# Nanobody design review: DNA protection during starvation protein 2

The target is bacterial DNA protection during starvation protein 2.

Target sequence: MKTDIGIKENDTKVVAGLLNKLLSDENVLYTKVRNAHWNVEGPDFHAQHVFFEELYTELAEIIDEVAERVRAIGHYAVGTMKEFLELTQLTEMKYKKNDSQGLISELLNDYESLIISLREDIKLAEEHNDAGTEDFLVGLLEKHEKNAWMLRSHLR

Starting nanobody, numbered sequentially along the chain: QVQLQESGGGLVQAGGSLRLSCAASGGALSSLSVAWFRQAPGKAREFAAGIDRSGGSTDYEDSVKGRFTISRDNAKNTMYLQMNSLKPEDTAVYYCAAALYDISDILLFGVYAKYWGKGTQVTVSS

The predicted pose of the binder on its target:
């Protein structure tokens, strides 16, 4: 059944495009946080093992919400590893050591990149008459800003 | 990380021609879908021409069709835009863009483009 929600199809197509790019970023970030969770070593192991688990657990919820928003506005979510890697602005994990400081530093850079792109996505959603997606993205922005602060606090 | 650099812009009289170049470094342009976008003063950036990464499919915005030709030279890792019969309305900053995703819908190229050049000015005087 075709979606008829008061937004032009070309506008929902563009908004679904930005959401699928975001979905790809969140999936790559999720995998990187899980990598850090598995592989961290050092005197702060337990604390960081738990902290990383909290992060990827929230990311799993965010991933589902983003994919379902694509569906709610009448388009299909991307869902293959190939698509995630083709669309993402992130790189796969580069840091090769297992200390928490290096892992956290790379993850913080990724969170900050998503925060910046979310500000751009919010503007695009507004320009394409999708106030619901605009509000949804603002909520994600705030969540990522909070977790970026949590990550950053480990690096001093 | 792929870096893109445009060149070949400048001032030209109406009816003239220019050839823009987009040189890539840090990766093979042949593995990317590539496009030219343009932005006139006070207007949104718009698609002008694109070529998929297989090299078999090109697409052009209606206002440039028949006048502009996109091509690439894999040996030089460079994409070109041949612009003929230039008009004052072609005046814009021209940007080179690249994506890993094949162009299946022109509206999505601008959303999915990973790499953007800094732009080159084209000015067409009457």
């Amino acid at each position: 059944m075709k979606t008829d929600i008061g937004i032009k199809e070309n506008d929902t197509k563009v908004v679904a495009g930005l959401l699928n790019k975001l979905l790809s970023d969140e999936n790559v970030l999720y995998t990187k946080v899980r990598n850090a969770h598995w592989n961290v070593e050092g005197p702060d192991f337990h604390a960081q093992h738990v902290f990383f688990e909290e992060l990827y657990t929230e990311l799993a919820e965010i991933i589902d919400e983003v994919a379902e928003r694509v569906r709610a506005i009448g388009h299909y979510a991307v869902g293959t590893m190939k698509e995630f890697l083709e669309l993402t602005q992130l790189t796969e994990m580069k840091y090769k050591k297992n200390d928490s400081q290096g892992l956290i530093s790379e993850l913080l850079n990724d969170y900050e990149s998503l925060i910046i792109s979310l500000r751009e996505d919010i503007k695009l959603a507004e320009e394409h008459n999708d106030a619901g997606t605009e509000d949804f993205l603002v909520g994600l922005l705030e969540k990522h800003e909070k977790n970026a602060w949590m990550l950053r606090s480990h690096l001093r | 990380q792929v870096q893109l650099q445009e060149s070949g812009g400048g001032l030209v009289q109406a009816g003239g021609s220019l050839r823009l170049s987009c040189a890539a470094s840090g990766g093979a342009l042949s593995s990317l879908s590539v496009a030219w976008f343009r932005q006139a003063p006070g207007k949104a950036r718009e698609f002008a021409a694109g070529i998929d990464r297989s090299g078999g499919s090109t697409d052009y915005e209606d206002s440039v069709k028949g006048r502009f030709t996109i091509s690439r030279d894999n040996a030089k890792n460079t994409m070109y835009l041949q612009m003929n019969s230039l008009k004052p309305e072609d005046t814009a900053v021209y940007y080179c863009a690249a994506a890993l995703y094949d162009i299946s819908d022109i509206l999505l190229f601008g959303v999915y483009a990973k790499y953007w050049g800094k732009g080159t000015q084209v000015t067409v005087s009457s």

All structures and changes in binding described here are predictions, not measurements.

## Design 1: S31E

S31E puts an acidic side chain in the nanobody's CDR1, where S31 makes no lasting contact with the target. The variant is predicted to bind about as well as its parent, the best design so far, which here is the starting nanobody. E31 finds no steady partner either, which probably explains why the charge matters so little. The parent is kept.

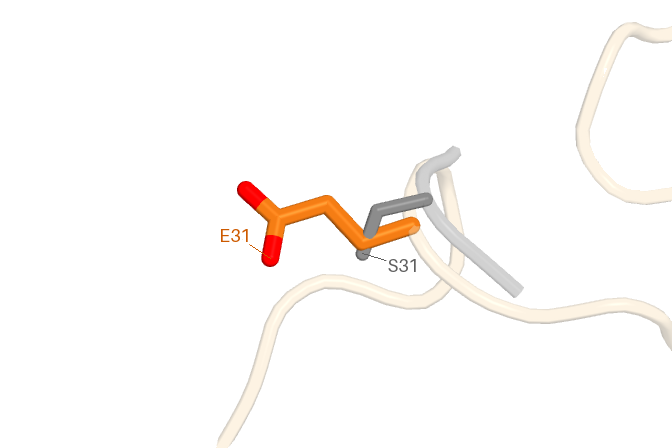
S31E has no target residue near enough to draw; in the close-ups, old side chains are gray, new ones orange and target residues blue. These views use one predicted model apiece and draw its polar contacts as dashes; the text counts only contacts that most of the models share.

## Design 2: L100K, L108I and Y112W

These substitutions all fall in CDR3, where L100 rests against target E86, L108 against target K13, and Y112 against target G17 and L87. Versus the parent, the variant is predicted to bind worse, and it is dropped. Its position on the target is too uncertain to assign contacts. The added charge, the altered branching or the larger ring could each be responsible.

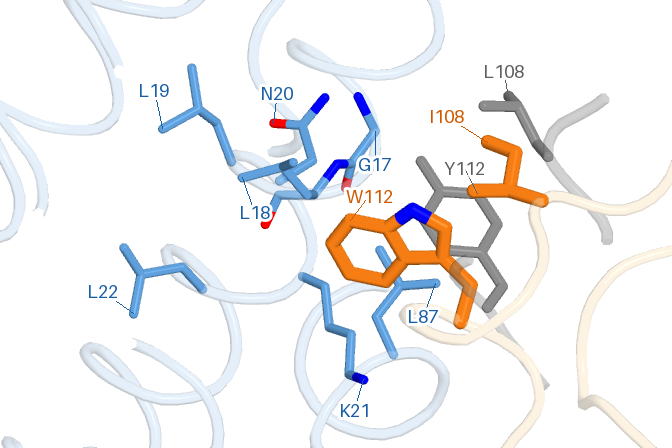
Y112W and L108I are overlaid on the parent's pose, with target G17, L18, L19, N20, K21, L22 and L87.

## Design 3: L100N, D105Y and L108R

In the parent, L100 touches target E86, while D105 forms a salt bridge with target K13 and L108 lies against that same lysine. With L100N, D105Y and L108R together, the modelled grip on the target loosens, so the parent stays. No reliable bound structure emerges. Removing an acid and adding a base beside K13 plausibly turns attraction into repulsion, though this design cannot separate the substitutions.

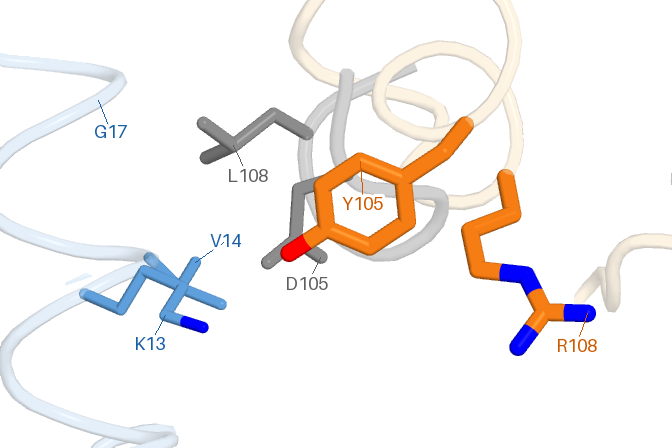
D105Y and L108R are overlaid on the parent's pose beside target K13, V14 and G17.

## Design 4: V111Y

V111Y places a large aromatic ring in CDR3 where valine meets G17 and L18 on a target helix. With V111Y included, the nanobody is expected to underperform the parent, and valine is retained. The variant cannot be placed with confidence. A reasonable inference is that tyrosine needs more room than this close approach to the helix allows.

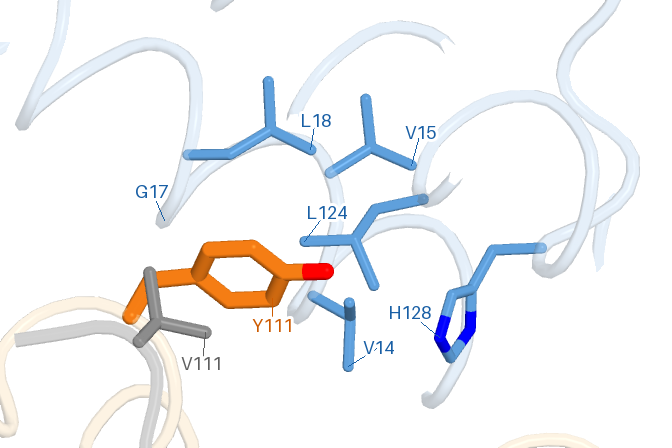
V111Y is shown with target V14, V15, G17, L18, L124 and H128.

## Design 5: K114L

K114L replaces a CDR3 lysine that hydrogen bonds to the backbone of target L85 and T88. The change is predicted to hurt binding and is not carried forward. There is no dependable structure to inspect, but leucine has no side-chain donor to offer backbone carbonyls, so the loss of those hydrogen bonds is a likely cause.

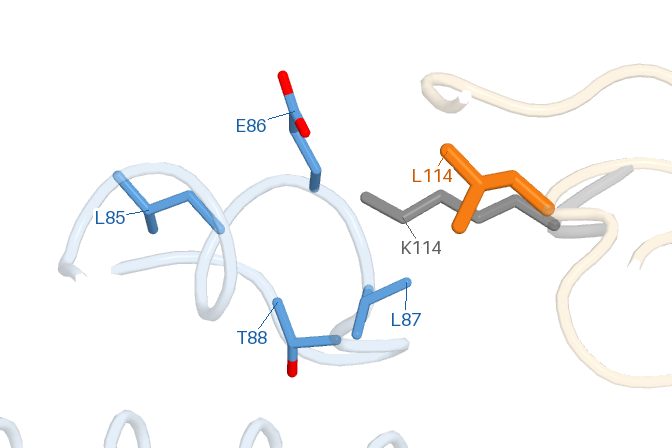
K114L is overlaid on the parent's pose with target L85, E86, L87 and T88.

## Design 6: S31E, I106P and V111I

S31E returns alongside I106P and V111I in CDR3. Neither S31 nor I106 touches the target consistently, whereas V111 sits against target G17 and L18. The variant is predicted to bind more avidly than the parent and takes its place, carrying all three substitutions forward.

I111 lies against target V14 and L18 and makes a backbone hydrogen bond to target K21, while E31 and P106 have no steady partners. Isoleucine may fill the hydrophobic patch better than valine, and proline may stiffen the loop in a useful shape. S31E makes little difference alone, but neither CDR3 substitution is isolated, so the gain belongs to the combination.

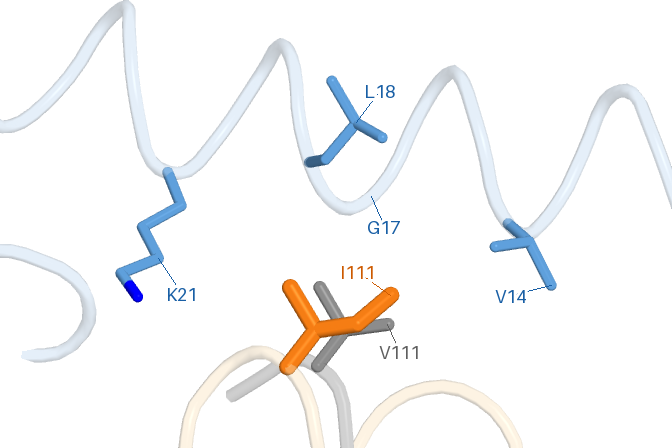
V111I is shown with target V14, G17, L18 and K21.

## Design 7: L100N

L100N, now made by itself, exchanges the leucine lying against target E86 for a small polar amide. Versus the parent, it binds better in the prediction and becomes the new parent.

N100 still touches E86, and the differences appear at other nanobody positions. Y101 gains packing and a hydrogen bond with target E83, and K114 adds a hydrogen bond to the E86 backbone, while Y112 loses contact with target K21. Asparagine may suit the acidic surface better and let the loop settle against it. The result also suggests that the loss in design 3 comes from D105Y, L108R or both, although the background differs.

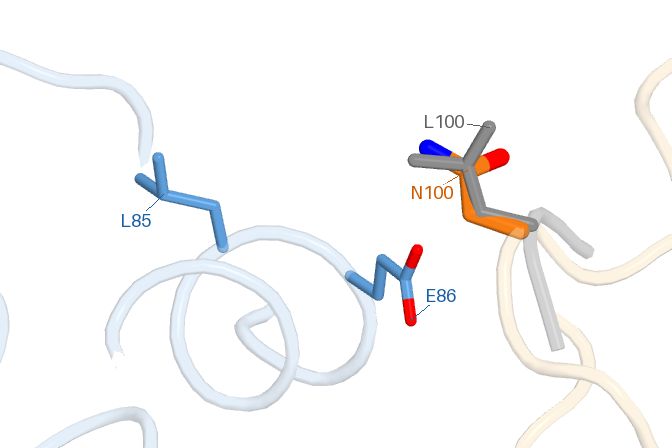
L100N is shown beside target L85 and E86.

## Design 8: Y101K, Y112N and K114R

This design replaces two CDR3 tyrosines and the nearby lysine. Y101 hydrogen bonds to target E83 and leans on E83 and L87. Y112 hydrogen bonds to the backbone of target G17 and covers G17 and L87. K114 bonds to the backbone of target L85, E86 and T88 and also touches L87.

The predicted grip loosens greatly, and the parent stands. No trustworthy binding arrangement is found. All three original residues meet target L87, so replacing them together probably dismantles the packing around it, though their separate shares are unknown.

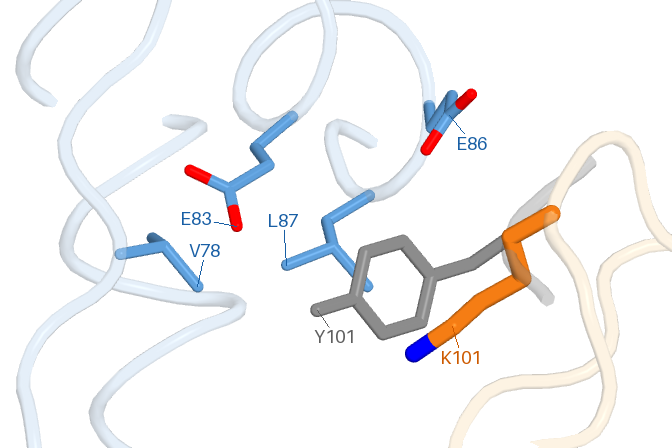
Y101K is shown with target V78, E83, E86 and L87.

## Design 9: N100T, Y101F and Y112L

Here the substitutions affect N100, which touches target E86, Y101 on target E83 and L87, and Y112 on target G17 and L87. As long as this set is included, the nanobody is expected to fall far short of the parent, so it is set aside. Its contacts cannot be read reliably. Phenylalanine lacks the hydroxyl available to E83, and leucine lacks both hydroxyl and ring; either loss could matter, as could the threonine.

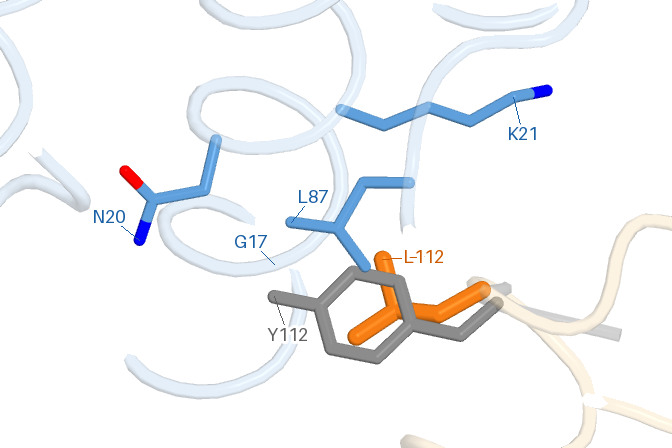
Y112L is shown with target G17, N20, K21 and L87.

## Design 10: Y112H

Y112H puts a smaller, more polar ring in place of the tyrosine that covers target G17 and L87 and bonds to the G17 backbone. The change is computed to hurt binding severely and is discarded.

H112 keeps those same partners, so its own contacts do not explain the loss. Elsewhere, target E86 loses its salt bridge with R53 of CDR2 and its contact with N100, and Y101 no longer hydrogen bonds to target E83. The nanobody may shift to seat the shorter side chain, at the expense of the acidic side of the site.

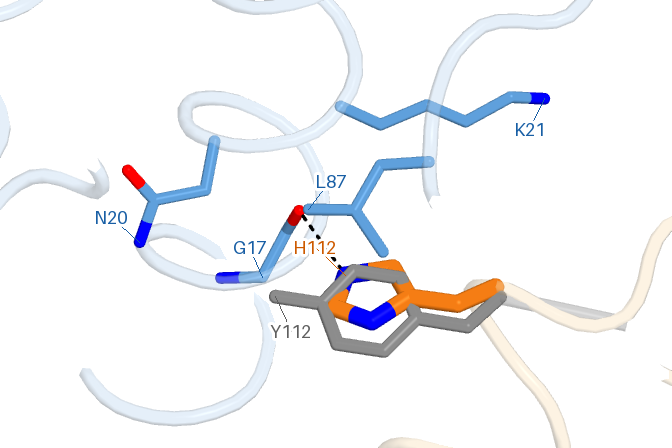
Y112H is shown with target G17, N20, K21 and L87.

## Design 11: I111S

I111S introduces a small polar side chain where isoleucine nestles against target V14 and L18. The variant is predicted to bind far less avidly than the parent, which is kept. Its placement is uncertain, but serine probably leaves the hydrophobic patch poorly covered. Together with V111Y, this suggests a need for a medium-sized aliphatic residue.

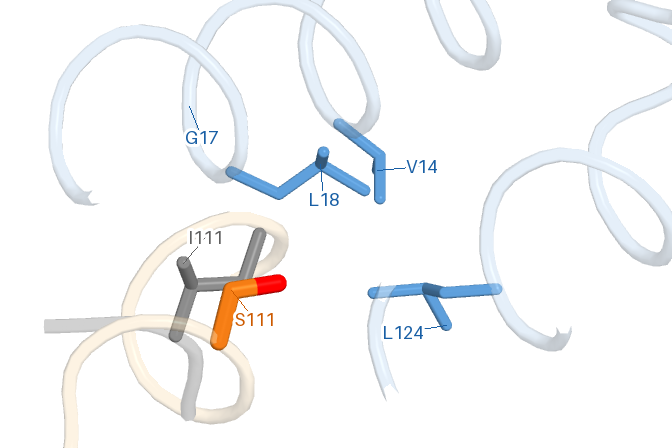
I111S is shown with target V14, G17, L18 and L124.

## Design 12: Y112N

Y112N alone removes the ring lying over target G17 and L87 and leaves a short amide. Versus the parent, it is predicted to bind far worse and is not adopted. The model settles on no convincing complex. Asparagine can form hydrogen bonds but presumably lacks tyrosine's reach and broad face. This substitution could by itself account for a loss like that in design 8, which does not clear the others made there.

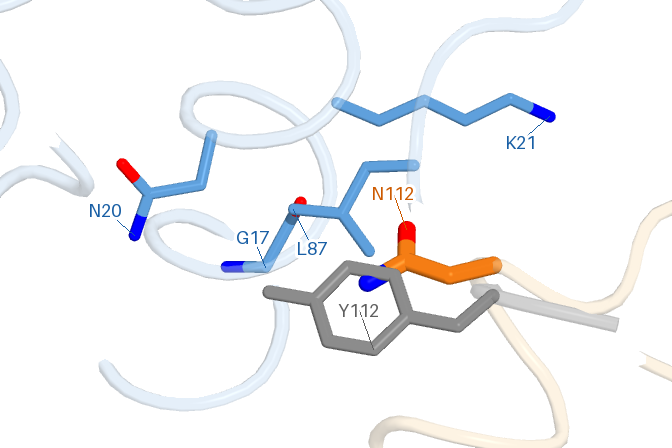
Y112N is shown with target G17, N20, K21 and L87.

## Design 13: Y112L

Y112L keeps a hydrophobic side chain where tyrosine meets target G17 and L87, but removes the ring and hydroxyl. The modelled grip loosens sharply, and tyrosine stays. New contacts cannot be assigned with confidence. Hydrophobicity alone appears insufficient, perhaps because a branched side chain cannot lie over a helical glycine as a flat ring does, or bond to its backbone.

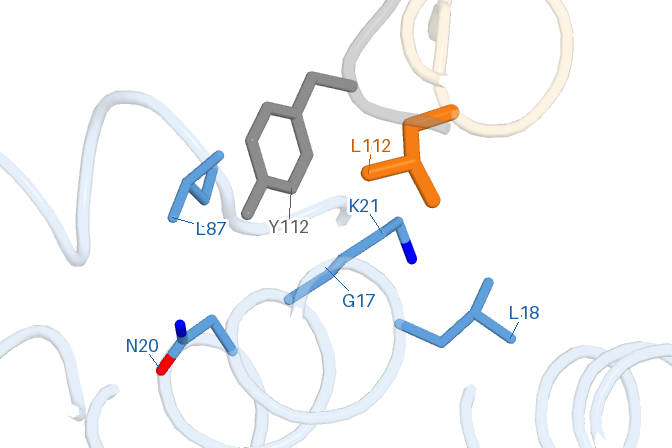
Y112L is shown with target G17, L18, N20, K21 and L87.

## Design 14: Y112D

Y112D brings a negative charge to the spot where tyrosine touches target G17 and L87, near target K21. With it included, the nanobody is expected to underperform the parent by a wide margin, so the parent is unchanged. No reliable structure supports a salt bridge to K21. Aspartate probably gives up the ring's packing and is also costly to strip of water.

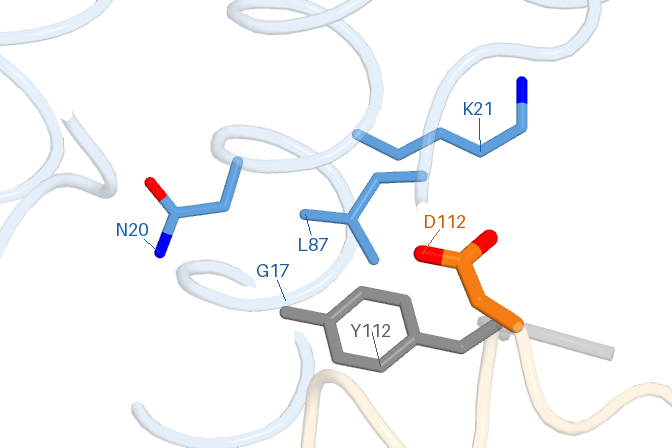
Y112D is shown with target G17, N20, K21 and L87.

## Design 15: L108K

L108K replaces the leucine resting on target K13 with a long, basic side chain. The change is predicted to hurt binding badly and is left behind. Although the bound geometry is unresolved, repulsion from K13 is a plausible cause. That reading agrees with design 3, which includes arginine at this position.

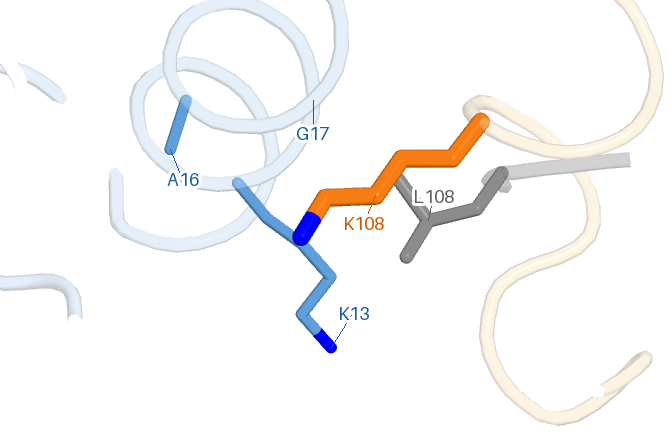
L108K is overlaid on the parent's pose with target K13, A16 and G17.

## Design 16: L108V

L108V shortens the same leucine on target K13 while keeping the position nonpolar. The variant is predicted to bind more avidly than the parent and replaces it.

V108 still touches K13. Nanobody D105 stops packing against that lysine but keeps its salt bridge, and I111 loses contact with target V14 and L18. These losses do not explain the improvement. A compact side chain may let the loop sit with less strain, but that is conjecture.

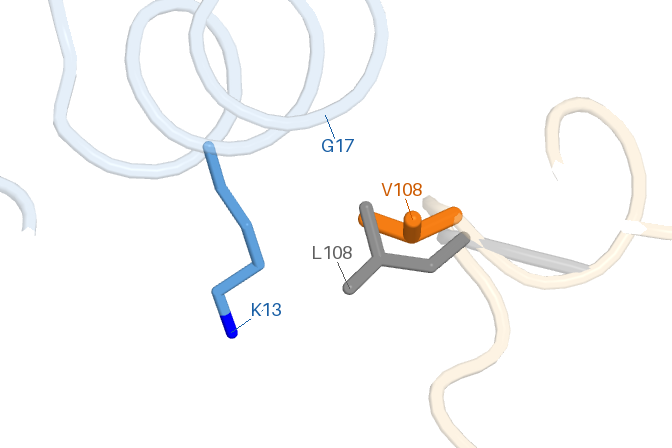
L108V is shown beside target K13 and G17.

## Design 17: Y112K

Y112K puts a flexible cation in place of the tyrosine, which in this parent contacts target G17, K21 and L87 and bonds to the G17 backbone. Versus the parent, it is computed to bind far worse and is rejected. It has no well-defined position on the target. Loss of the phenol ring is the likely cause, as with the other single replacements here, and repulsion from K21 may add to it.

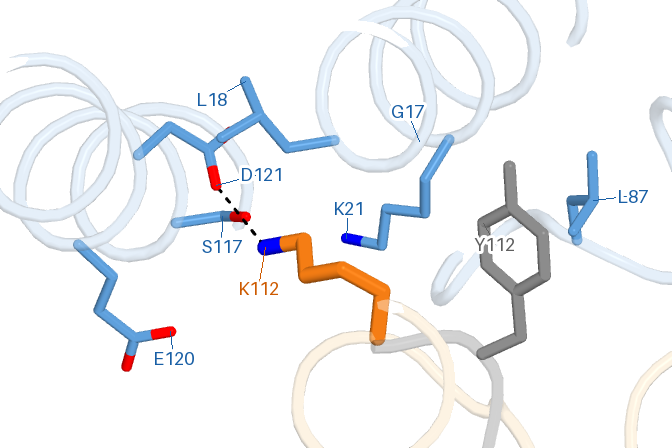
Y112K is shown with target G17, L18, K21, L87, S117, E120 and D121.

## Final design: S31E, L100N, I106P, L108V and V111I

Design 16 is the best overall and is predicted to bind far better than the starting nanobody, with a confidently modelled interface.

Final sequence: QVQLQESGGGLVQAGGSLRLSCAASGGALSELSVAWFRQAPGKAREFAAGIDRSGGSTDYEDSVKGRFTISRDNAKNTMYLQMNSLKPEDTAVYYCAAANYDISDPLVFGIYAKYWGKGTQVTVSS

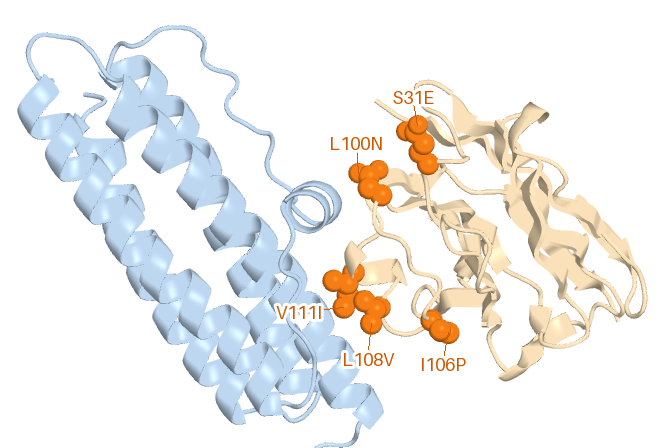
The whole final complex shows the target in pale blue and the nanobody in pale orange, with side chains that differ from the start as orange spheres.

## What the predictions favor

The predictions favor an interface carried by CDR3, spanning the target's helical stretches N10 to K21 and K82 to L87. The clearest preference is for tyrosine at nanobody position 112, which covers target G17, K21 and L87 and hydrogen bonds to the G17 backbone. Histidine, asparagine, leucine, aspartate and lysine each bring a large predicted loss. Tryptophan appears only in a losing combination, and phenylalanine is untested there.

Along the N10 to K21 stretch, modest aliphatic side chains fare best. Valine is preferred to leucine at nanobody position 108, against target K13. Isoleucine serves at 111, touching target L124 in the final model, although its benefit is not separated from that of P106. Nanobody L107 rests on target N10, and D105 supplies the countercharge to K13.

On the other side, the models favor polar partners: asparagine at 100 beside target E86, and lysine at 114 to reach the backbone of target L85, E86 and T88. Nanobody Y101 bonds to target E83, and R53 pairs with E86 despite lying near target K82, but neither is tested by a single substitution.

The predictions argue against a positive charge at 108, a bulky aromatic or small polar residue at 111, a nonpolar residue such as leucine at 114 and, above all, giving up Y112.